The target is an HPt domain-containing protein from Wenzhouxiangellaceae.

Target sequence: MTKPLLCPSQLAEIRALEKVRPGFPEQMLALFGEAARESLDGCFGAWLSEDGPQLQSFAHRLKGTAASFGALELRQKAERLEIDAGRETPIERQRLTDIEQTIEATRQAYADWLSRT

Starting binder sequence: SAADDAAEAKGKAMVQEWLDDAEKRGDSIAFQMALPQILKGHVTMRDRRKDDPEKVKQVDETAGAMLDRLIAIIEKLGGEKDKELLADVKEFR

Predicted complex (target, then binder):
Amino acid sequence: MTKPLLCPSQLAEIRALEKVRPGFPEQMLALFGEAARESLDGCFGAWLSEDGPQLQSFAHRLKGTAASFGALELRQKAERLEIDAGRETPIERQRLTDIEQTIEATRQAYADWLSRT
Amino acid sequence: SAADDAAEAKGKAMVQEWLDDAEKRGDSIAFQMALPQILKGHVTMRDRRKDDPEKVKQVDETAGAMLDRLIAIIEKLGGEKDKELLADVKEFR
């Protein structure tokens, strides 16, 4: 079975924040986008500089962001990137562009989920 | 129950990792990310413990301590652009 893009139980927890502050789930989507973009840009910069430890650090940060927002597929890809960066495994640019596409798909899925309320 | 205690401990550890990261990095995105993590954990655990007033009190005290730590981090490391977030965190406290 394929993993879902977003974790339903974490989405439910995020939706519950609407009761704490109206619009809070939407603010979290914006935070996800900002945090994911920052980490991805760091990954590209580290990859271009052939700085494995720095790439590992940014991949770790991306993994944490994905975990906190229930982004299951992105978390898995970020975790793999973190592992490979730590082992000095050669990393193709395609790995990073695939992660970029996954971030956008995740952001879109979250936005679609919010619109269904 | 033992399952609820385990879930609470795991949630607390996750939030402490977020706060540790915010303190280490000292940037606005890290501060902004920490607040919803504290609140998400609080809402979830409070609901889970809602039939036990003593546990609800403990859940509320834990969230308060986490918010206090986030306030201290932002006051120490934050700048002018973090003032609105700081006010928000204090309001939730």

All structures here are computed, so every effect on binding is a prediction rather than a measurement.

## Mutant 1: position 24

With the starting binder as the reference, we make Lys24→Glu in helix 1, where the lysine has no lasting contact with the target. Predicted binding resembles that of the reference. The glutamate is equally uninvolved, which probably explains the indifference to charge. Binder Gln37 gains a hydrogen bond to target Ser68, and binder Glu91 a salt bridge to target Arg21, but the reference stays.

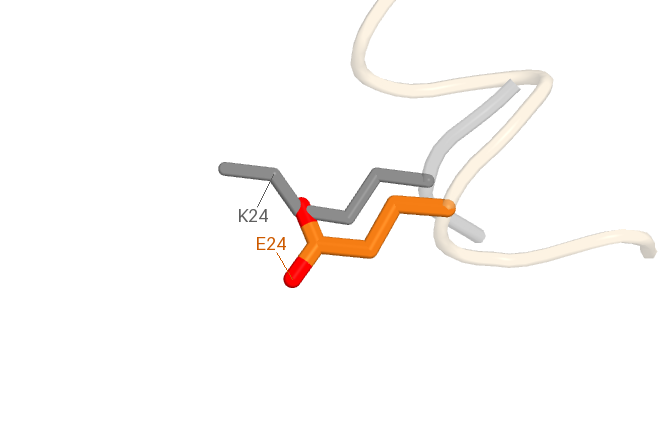
Lys24→Glu, with the old side chain gray and the new one orange; target residues, blue in these close-ups, are too distant to appear. Throughout, dashed lines are the polar contacts of just the one model drawn; only those that persist from model to model count as bonds in the text.

## Mutant 2: positions 39 and 44

Leu39→Arg and Thr44→Val alter helix 2, where the leucine rests against target Phe24 and the threonine against target Glu13. Predicted affinity is compromised. The mutant finds no reliable docking position. A charge in place of a hydrophobic contact is a plausible cause, though the valine could contribute.

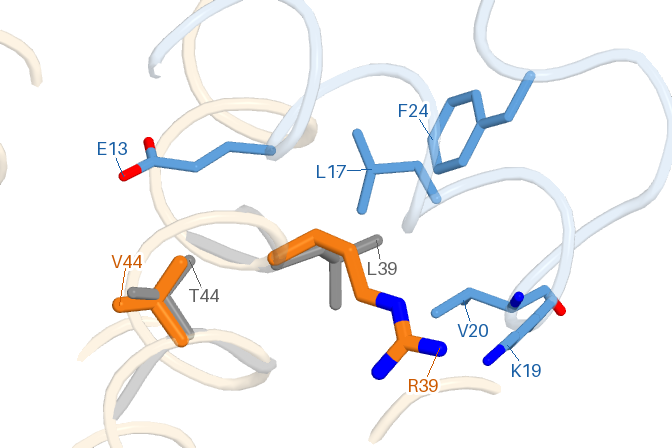
Leu39→Arg and Thr44→Val laid onto the reference pose, with target Glu13, Leu17, Lys19, Val20 and Phe24.

## Mutant 3: position 44

Thr44→Gln changes only the neighbor of target Glu13. Following this mutation, the modeled complex shows essentially unchanged binding. The glutamine keeps the packing and adds a hydrogen bond to Glu13, perhaps worth little because water competes for both partners. It is not retained.

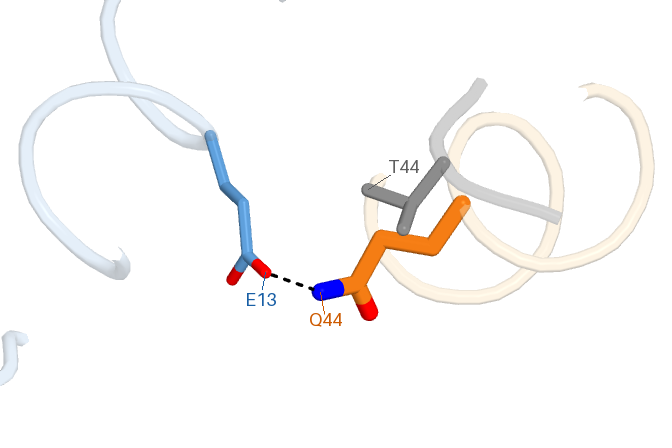
Thr44→Gln beside target Glu13.

## Mutant 4: positions 32 and 40

Gln32→Phe and Lys40→Trp put aromatics on helix 2. The glutamine lies against target Leu31; the lysine leans on target Glu13 and hydrogen-bonds to Gln10 and the Ser68 backbone. Introducing the pair is expected to lower binding. No convincing pose emerges. Tryptophan is probably a poor substitute for a flexible, charged donor, but its effect cannot be separated from the phenylalanine's.

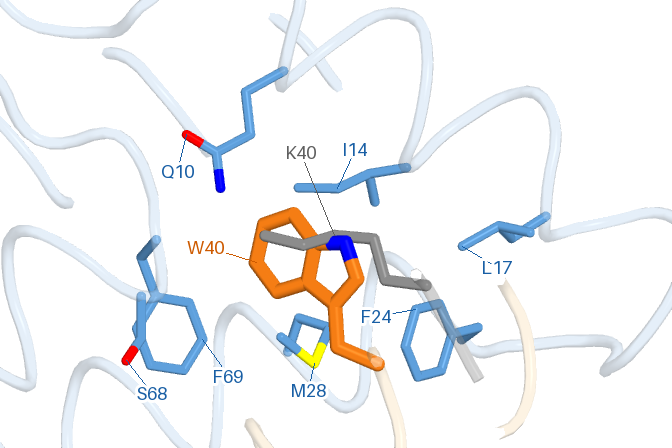
Lys40→Trp with target Gln10, Ile14, Leu17, Phe24, Met28, Ser68 and Phe69.

## Mutant 5: positions 33 and 88

Met33→Gln replaces a helix 2 residue nestled against target Leu31, Thr65 and Phe69, while Asp88→Gln replaces the helix 4 salt-bridge partner of target Arg21. Computed binding trails that of the reference, and the binder's placement becomes uncertain. An amide on a largely hydrophobic patch could be responsible, as could the lost charge.

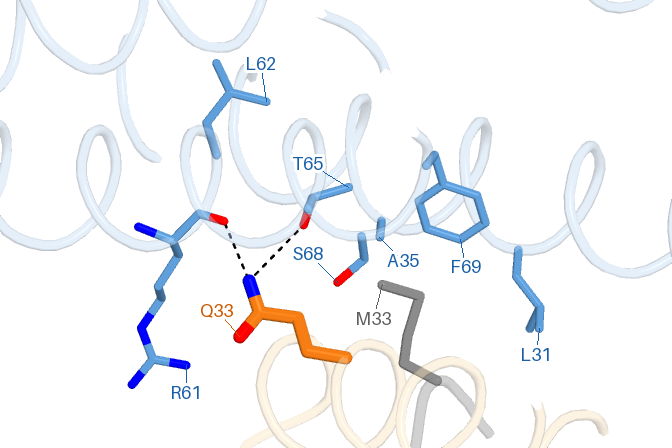
Met33→Gln with target Leu31, Ala35, Arg61, Leu62, Thr65, Ser68 and Phe69.

## Mutant 6: position 29

Ile29→Ala shortens a helix 2 side chain that sits on target Ala35. Affinity is predicted to suffer, and the model cannot dock the mutant with confidence. This single mutation suggests that a methyl group is too small to seat this end of the helix.

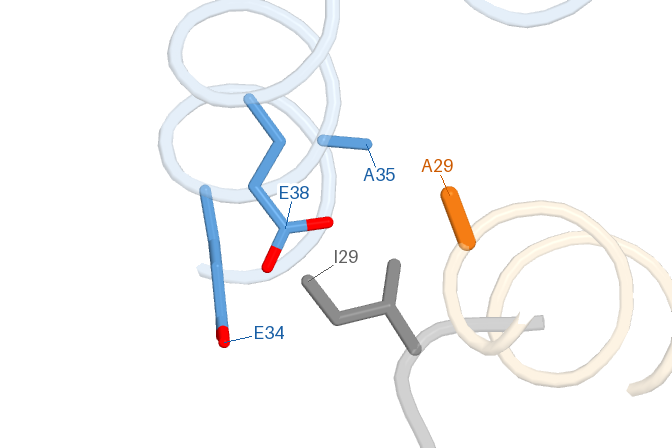
Ile29→Ala with target Glu34, Ala35 and Glu38.

## Mutant 7: positions 32 and 88

Gln32→Leu changes the contact with target Leu31, and Asp88→Glu lengthens the acid paired with target Arg21. With these mutations, the complex shows impaired binding in the prediction. There is no dependable pose to inspect. Both hydrophobic replacements at 32 have now accompanied losses, though neither comes alone.

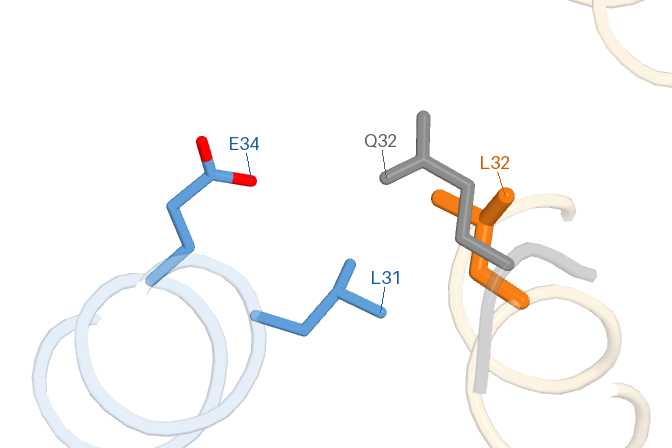
Gln32→Leu laid onto the reference pose, with target Leu31 and Glu34.

## Mutant 8: positions 18 and 21

Trp18→Lys and Asp21→Glu both fall in helix 1. The tryptophan covers target Gly64, Thr65 and Ser68; the aspartate has no stable partner. Introducing them is predicted to raise binding, and this mutant becomes the reference.

Lys18 hydrogen-bonds to target Ser68 and the Gly64 backbone, while binder Glu21 grazes target Arg61. Binder Gln37 also bonds to Ser68, and Lys40 lets go of target Gln10. This small, polar surface may prefer a slim side chain to an indole, though Glu21 could share the credit.

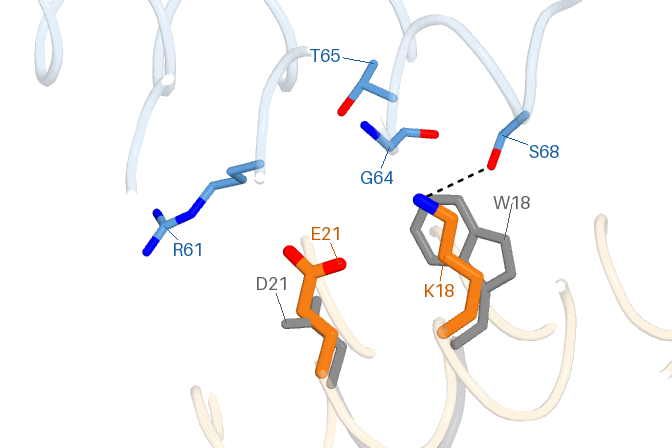
Trp18→Lys and Asp21→Glu with target Arg61, Gly64, Thr65 and Ser68.

## Mutant 9: position 88

Asp88→Glu now comes alone, at the salt bridge to target Arg21. Modeled binding is comparable to that of the reference, which stays. The glutamate preserves the bridge and adds some packing against the arginine. That tolerance points to Gln32→Leu as the trouble in mutant 7, although the background differs.

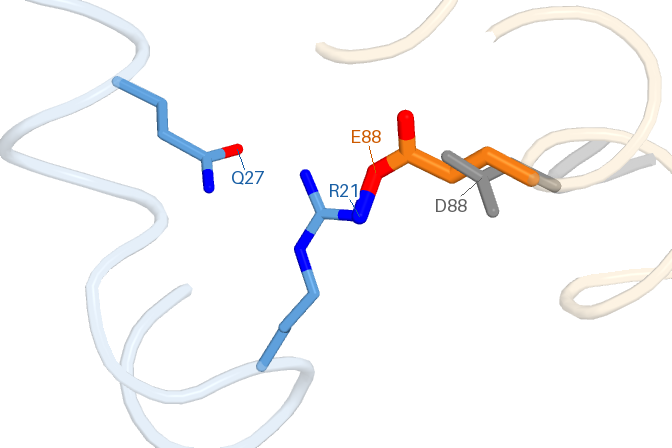
Asp88→Glu with target Arg21 and Gln27.

## Mutant 10: positions 72 and 83

Ala72→Asp in helix 3 and Lys83→Glu in helix 4 replace residues that do not engage the target. Predicted affinity is about the same. Neither acid finds a partner, and the bond from binder Gln37 to target Ser68 disappears at no evident cost. Charge away from the interface seems to offer little, and neither mutation is kept.

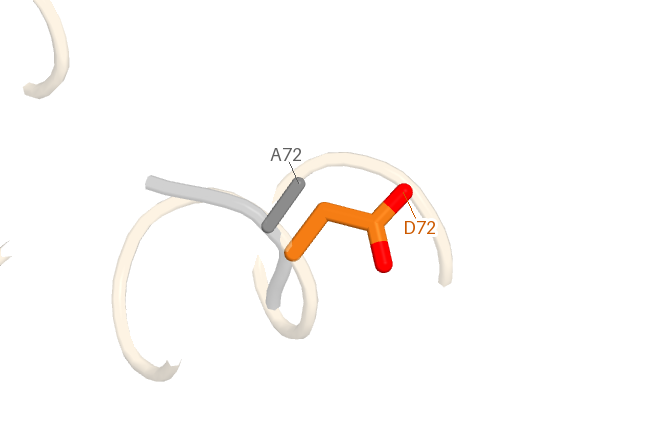
Ala72→Asp, with no target residue near enough to draw.

## Mutant 11: position 25

Arg25→Gly removes a helix 1 side chain that, in the reference, pairs with target Glu38 and lies against target Arg61 despite their like charges. Following the mutation, modeled binding is impaired and no pose is trustworthy. Glycine gives up those contacts and also tends to loosen helices; either effect could explain the loss.

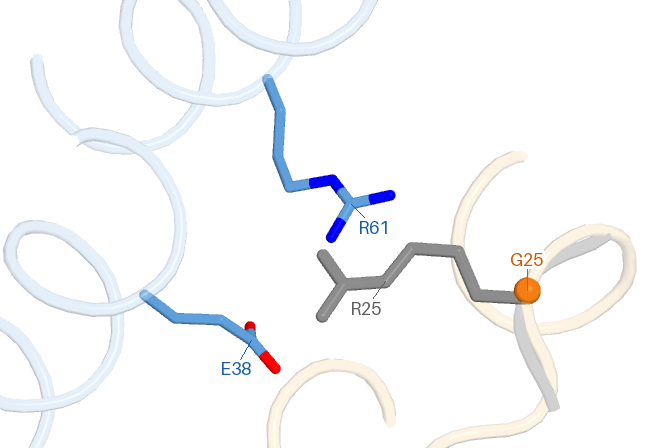
Arg25→Gly laid onto the reference pose, with target Glu38 and Arg61.

## Mutant 12: positions 18 and 88

Lys18→Gln replaces the donor to target Gly64 and Ser68, and Asp88→Glu again lengthens the partner of target Arg21. Introducing both is expected to leave binding intact, so the reference stands. Glu88 keeps the bridge, but Gln18 only brushes Ser68, and binder Gln37 loses its bond there. Lysine's hydrogen bonds thus look dispensable, and mutant 8 may owe more to shedding tryptophan or gaining Glu21.

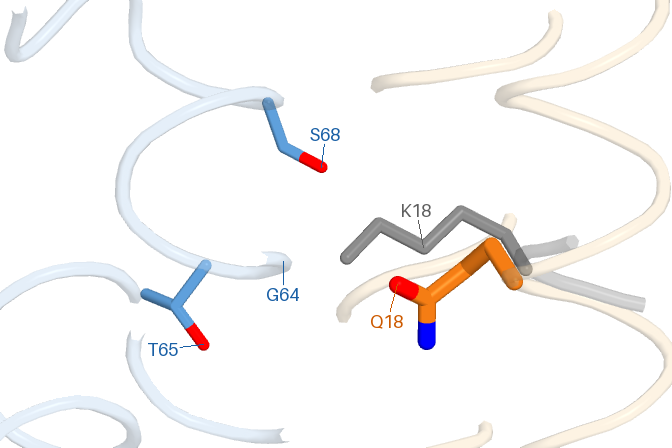
Lys18→Gln with target Gly64, Thr65 and Ser68.

## Mutant 13: positions 21 and 33

Glu21→Arg reverses a binder charge just within reach of target Arg61, and Met33→Gln again alters the contact with target Leu31, Thr65 and Phe69. Predicted binding falls far behind that of the reference, with no settled pose. Met33→Gln has now appeared in two losses, suggesting that its patch needs a hydrophobe. Repulsion from Arg61 may add to the damage.

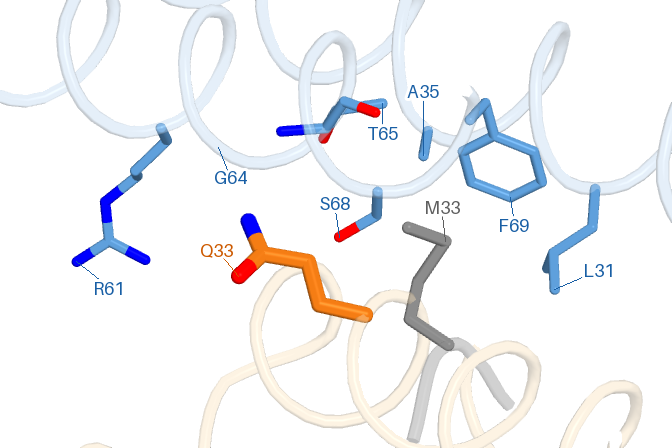
Met33→Gln with target Leu31, Ala35, Arg61, Gly64, Thr65, Ser68 and Phe69.

## Mutant 14: positions 27 and 40

Asp27→Tyr replaces a loop acid close to the like-charged target Glu38. Lys40→Leu replaces the residue touching target Glu13 and bonding to the Ser68 backbone. Computed affinity is severely compromised, and the docking is unreliable. Leucine cannot make that hydrogen bond, and this is the second loss involving Lys40, but the tyrosine might also disturb the loop.

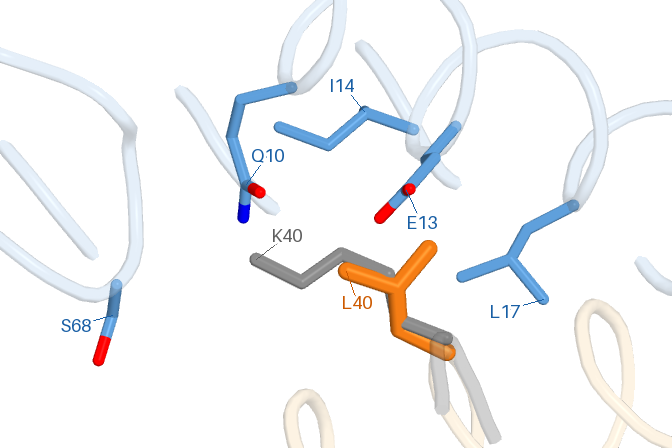
Lys40→Leu with target Gln10, Glu13, Ile14, Leu17 and Ser68.

## Mutant 15: positions 24 and 29

Lys24→Ala trims a side chain with no target partner, while Ile29→Thr changes one now resting on target Glu34, Ala35 and Glu38. After these mutations, predicted binding is much as before, and neither is kept.

Ala24 remains uninvolved. Thr29 still contacts Ala35 and Glu38 and hydrogen-bonds to the latter, while binder Arg25 and Asp27 both disengage from that glutamate. Threonine's branched shape may preserve packing that alanine could not, and the Arg25 salt bridge appears replaceable.

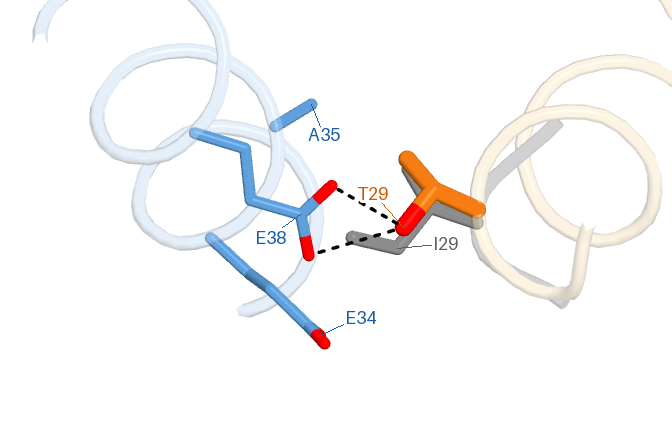
Ile29→Thr with target Glu34, Ala35 and Glu38.

## Mutant 16: positions 17 and 88

Glu17→Tyr changes a helix 1 residue that skims target His60, and Asp88→Gln neutralizes the partner of target Arg21. Introducing them should, by the prediction, leave binding about level, and the reference stays. Tyr17 packs against His60 and hydrogen-bonds to it; Gln88 makes only glancing contact with target Arg21, Phe24 and Gln27. Either the tyrosine compensates or the salt bridge matters little, which would further implicate Met33→Gln in mutant 5.

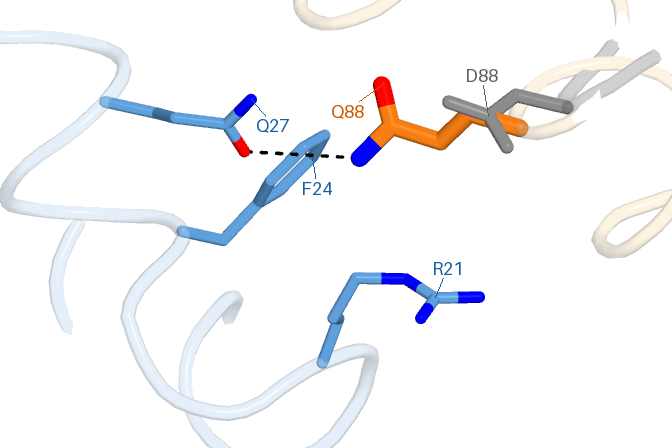
Asp88→Gln with target Arg21, Phe24 and Gln27.

## Mutant 17: positions 32 and 36

Gln32→Lys and Pro36→Phe lie a turn apart on helix 2, where the glutamine touches target Leu31 and the proline target Met28. Predicted binding surpasses that of the reference, and both mutations are carried forward.

Lys32 keeps the Leu31 contact and forms a salt bridge with target Glu34. Phe36 spreads across target Ile14, Leu17, Met28, Ser68 and Phe69. Binder Glu21 now pairs with target Arg61, and Lys40 regains target Gln10. The ring probably fills a hydrophobic hollow, and removing proline may steady the helix, while lysine suits a greasy spot with an acidic rim. Their separate shares are unknown.

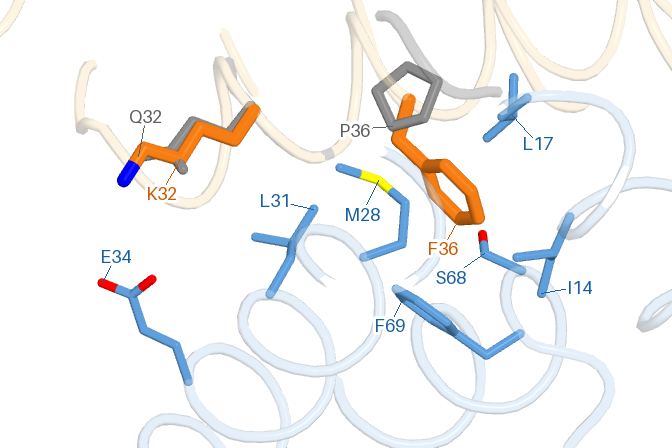
Pro36→Phe and Gln32→Lys with target Ile14, Leu17, Met28, Leu31, Glu34, Ser68 and Phe69.

## Mutant 18: position 88

Asp88→Arg reverses the charge facing target Arg21. Predicted affinity is greatly improved, making this the new reference.

The binder shifts, and Arg88 pairs with target Glu34. Binder Asp27, once near Glu38, now forms a salt bridge with target Arg61, while Ile29 gains a backbone hydrogen bond to target Glu38 and packs against Ser39. Binder Lys18 releases the Gly64 backbone, and Glu21 and Arg25 give up their salt bridges. Since glutamate and glutamine at 88 brought no gain, the positive charge probably favors a new seating with better overall complementarity.

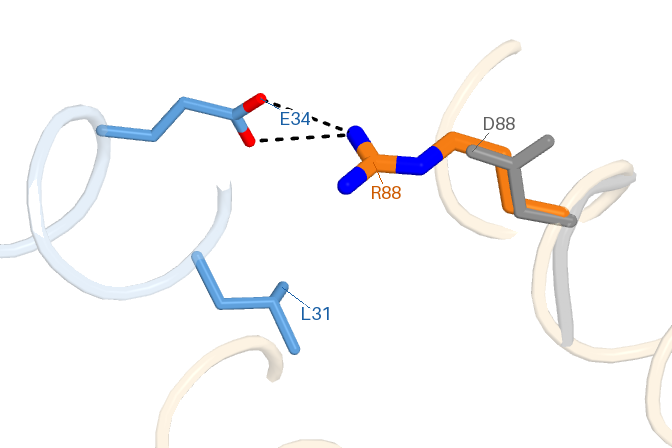
Asp88→Arg with target Leu31 and Glu34, the previous binder laid onto the new pose.

## Mutant 19: positions 32 and 92

Lys32→Glu reverses a residue that lies on target Leu31 and now bridges Glu34 and Glu38. Phe92→Leu shrinks the helix 4 contact with target Arg21 and Gln27. Following these mutations, the modeled complex shows impaired binding, so neither is kept.

Glu32 still touches Leu31 but faces the like-charged Glu34, and Leu92 moves onto target Phe24. The pose shifts: binder Asp27 leaves Arg61 for Glu38, Arg25 pairs with Glu38 again, and Ile29 trades its new contacts for Ala35. Repulsion at 32 probably undoes the favorable seating, though the smaller leucine may contribute.

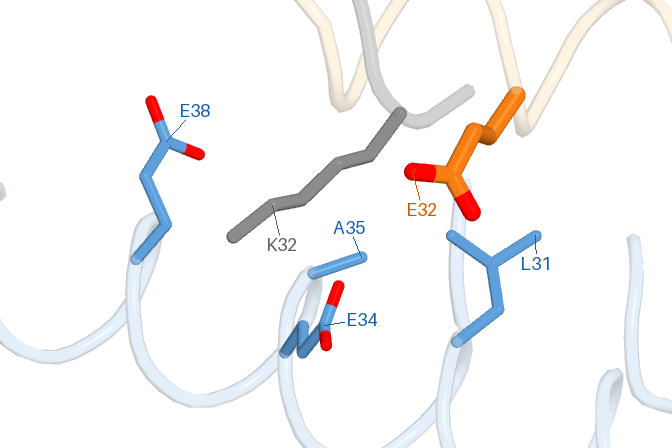
Lys32→Glu with target Leu31, Glu34, Ala35 and Glu38.

## The resulting binder

The best design is mutant 18, carrying Trp18→Lys, Asp21→Glu, Gln32→Lys, Pro36→Phe and Asp88→Arg. Its interface is modeled with confidence, and it is predicted to bind far better than the starting binder.

Final sequence: SAADDAAEAKGKAMVQEKLDEAEKRGDSIAFKMALFQILKGHVTMRDRRKDDPEKVKQVDETAGAMLDRLIAIIEKLGGEKDKELLARVKEFR

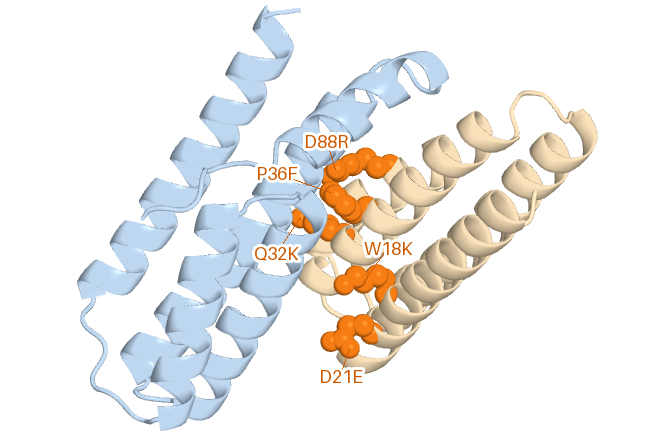
The final complex, with the target pale blue, the binder pale orange and the mutated side chains as orange spheres.

The predictions favor a hydrophobic center on binder helix 2: an aromatic at 36 against target Met28, Leu31, Ser68 and Phe69, methionine at 33 on Ala35 and Thr65, and a branched residue at 29 by Glu38, Ser39, Phe58 and Arg61. Binder Lys40, Val43, Arg46 and Asp47 extend the contact over the target's Leu17-to-Phe24 surface, and Phe92 rests on target Arg21 and Gln27.

Around that center, they favor matched charges: lysine at 32 for target Glu34 and Glu38, arginine at 88 for Glu34, and an acid at 27 for Arg61. Binder position 18 accepts a slim polar residue, while charge changes at 24, 72 and 83 bring no predicted benefit.

The clearest things to avoid are alanine at 29 and glycine at 25. On the weaker evidence of paired mutations, the predictions also disfavor a polar residue at 33, arginine at 39, an acid or hydrophobe at 32, and a hydrophobe in place of Lys40.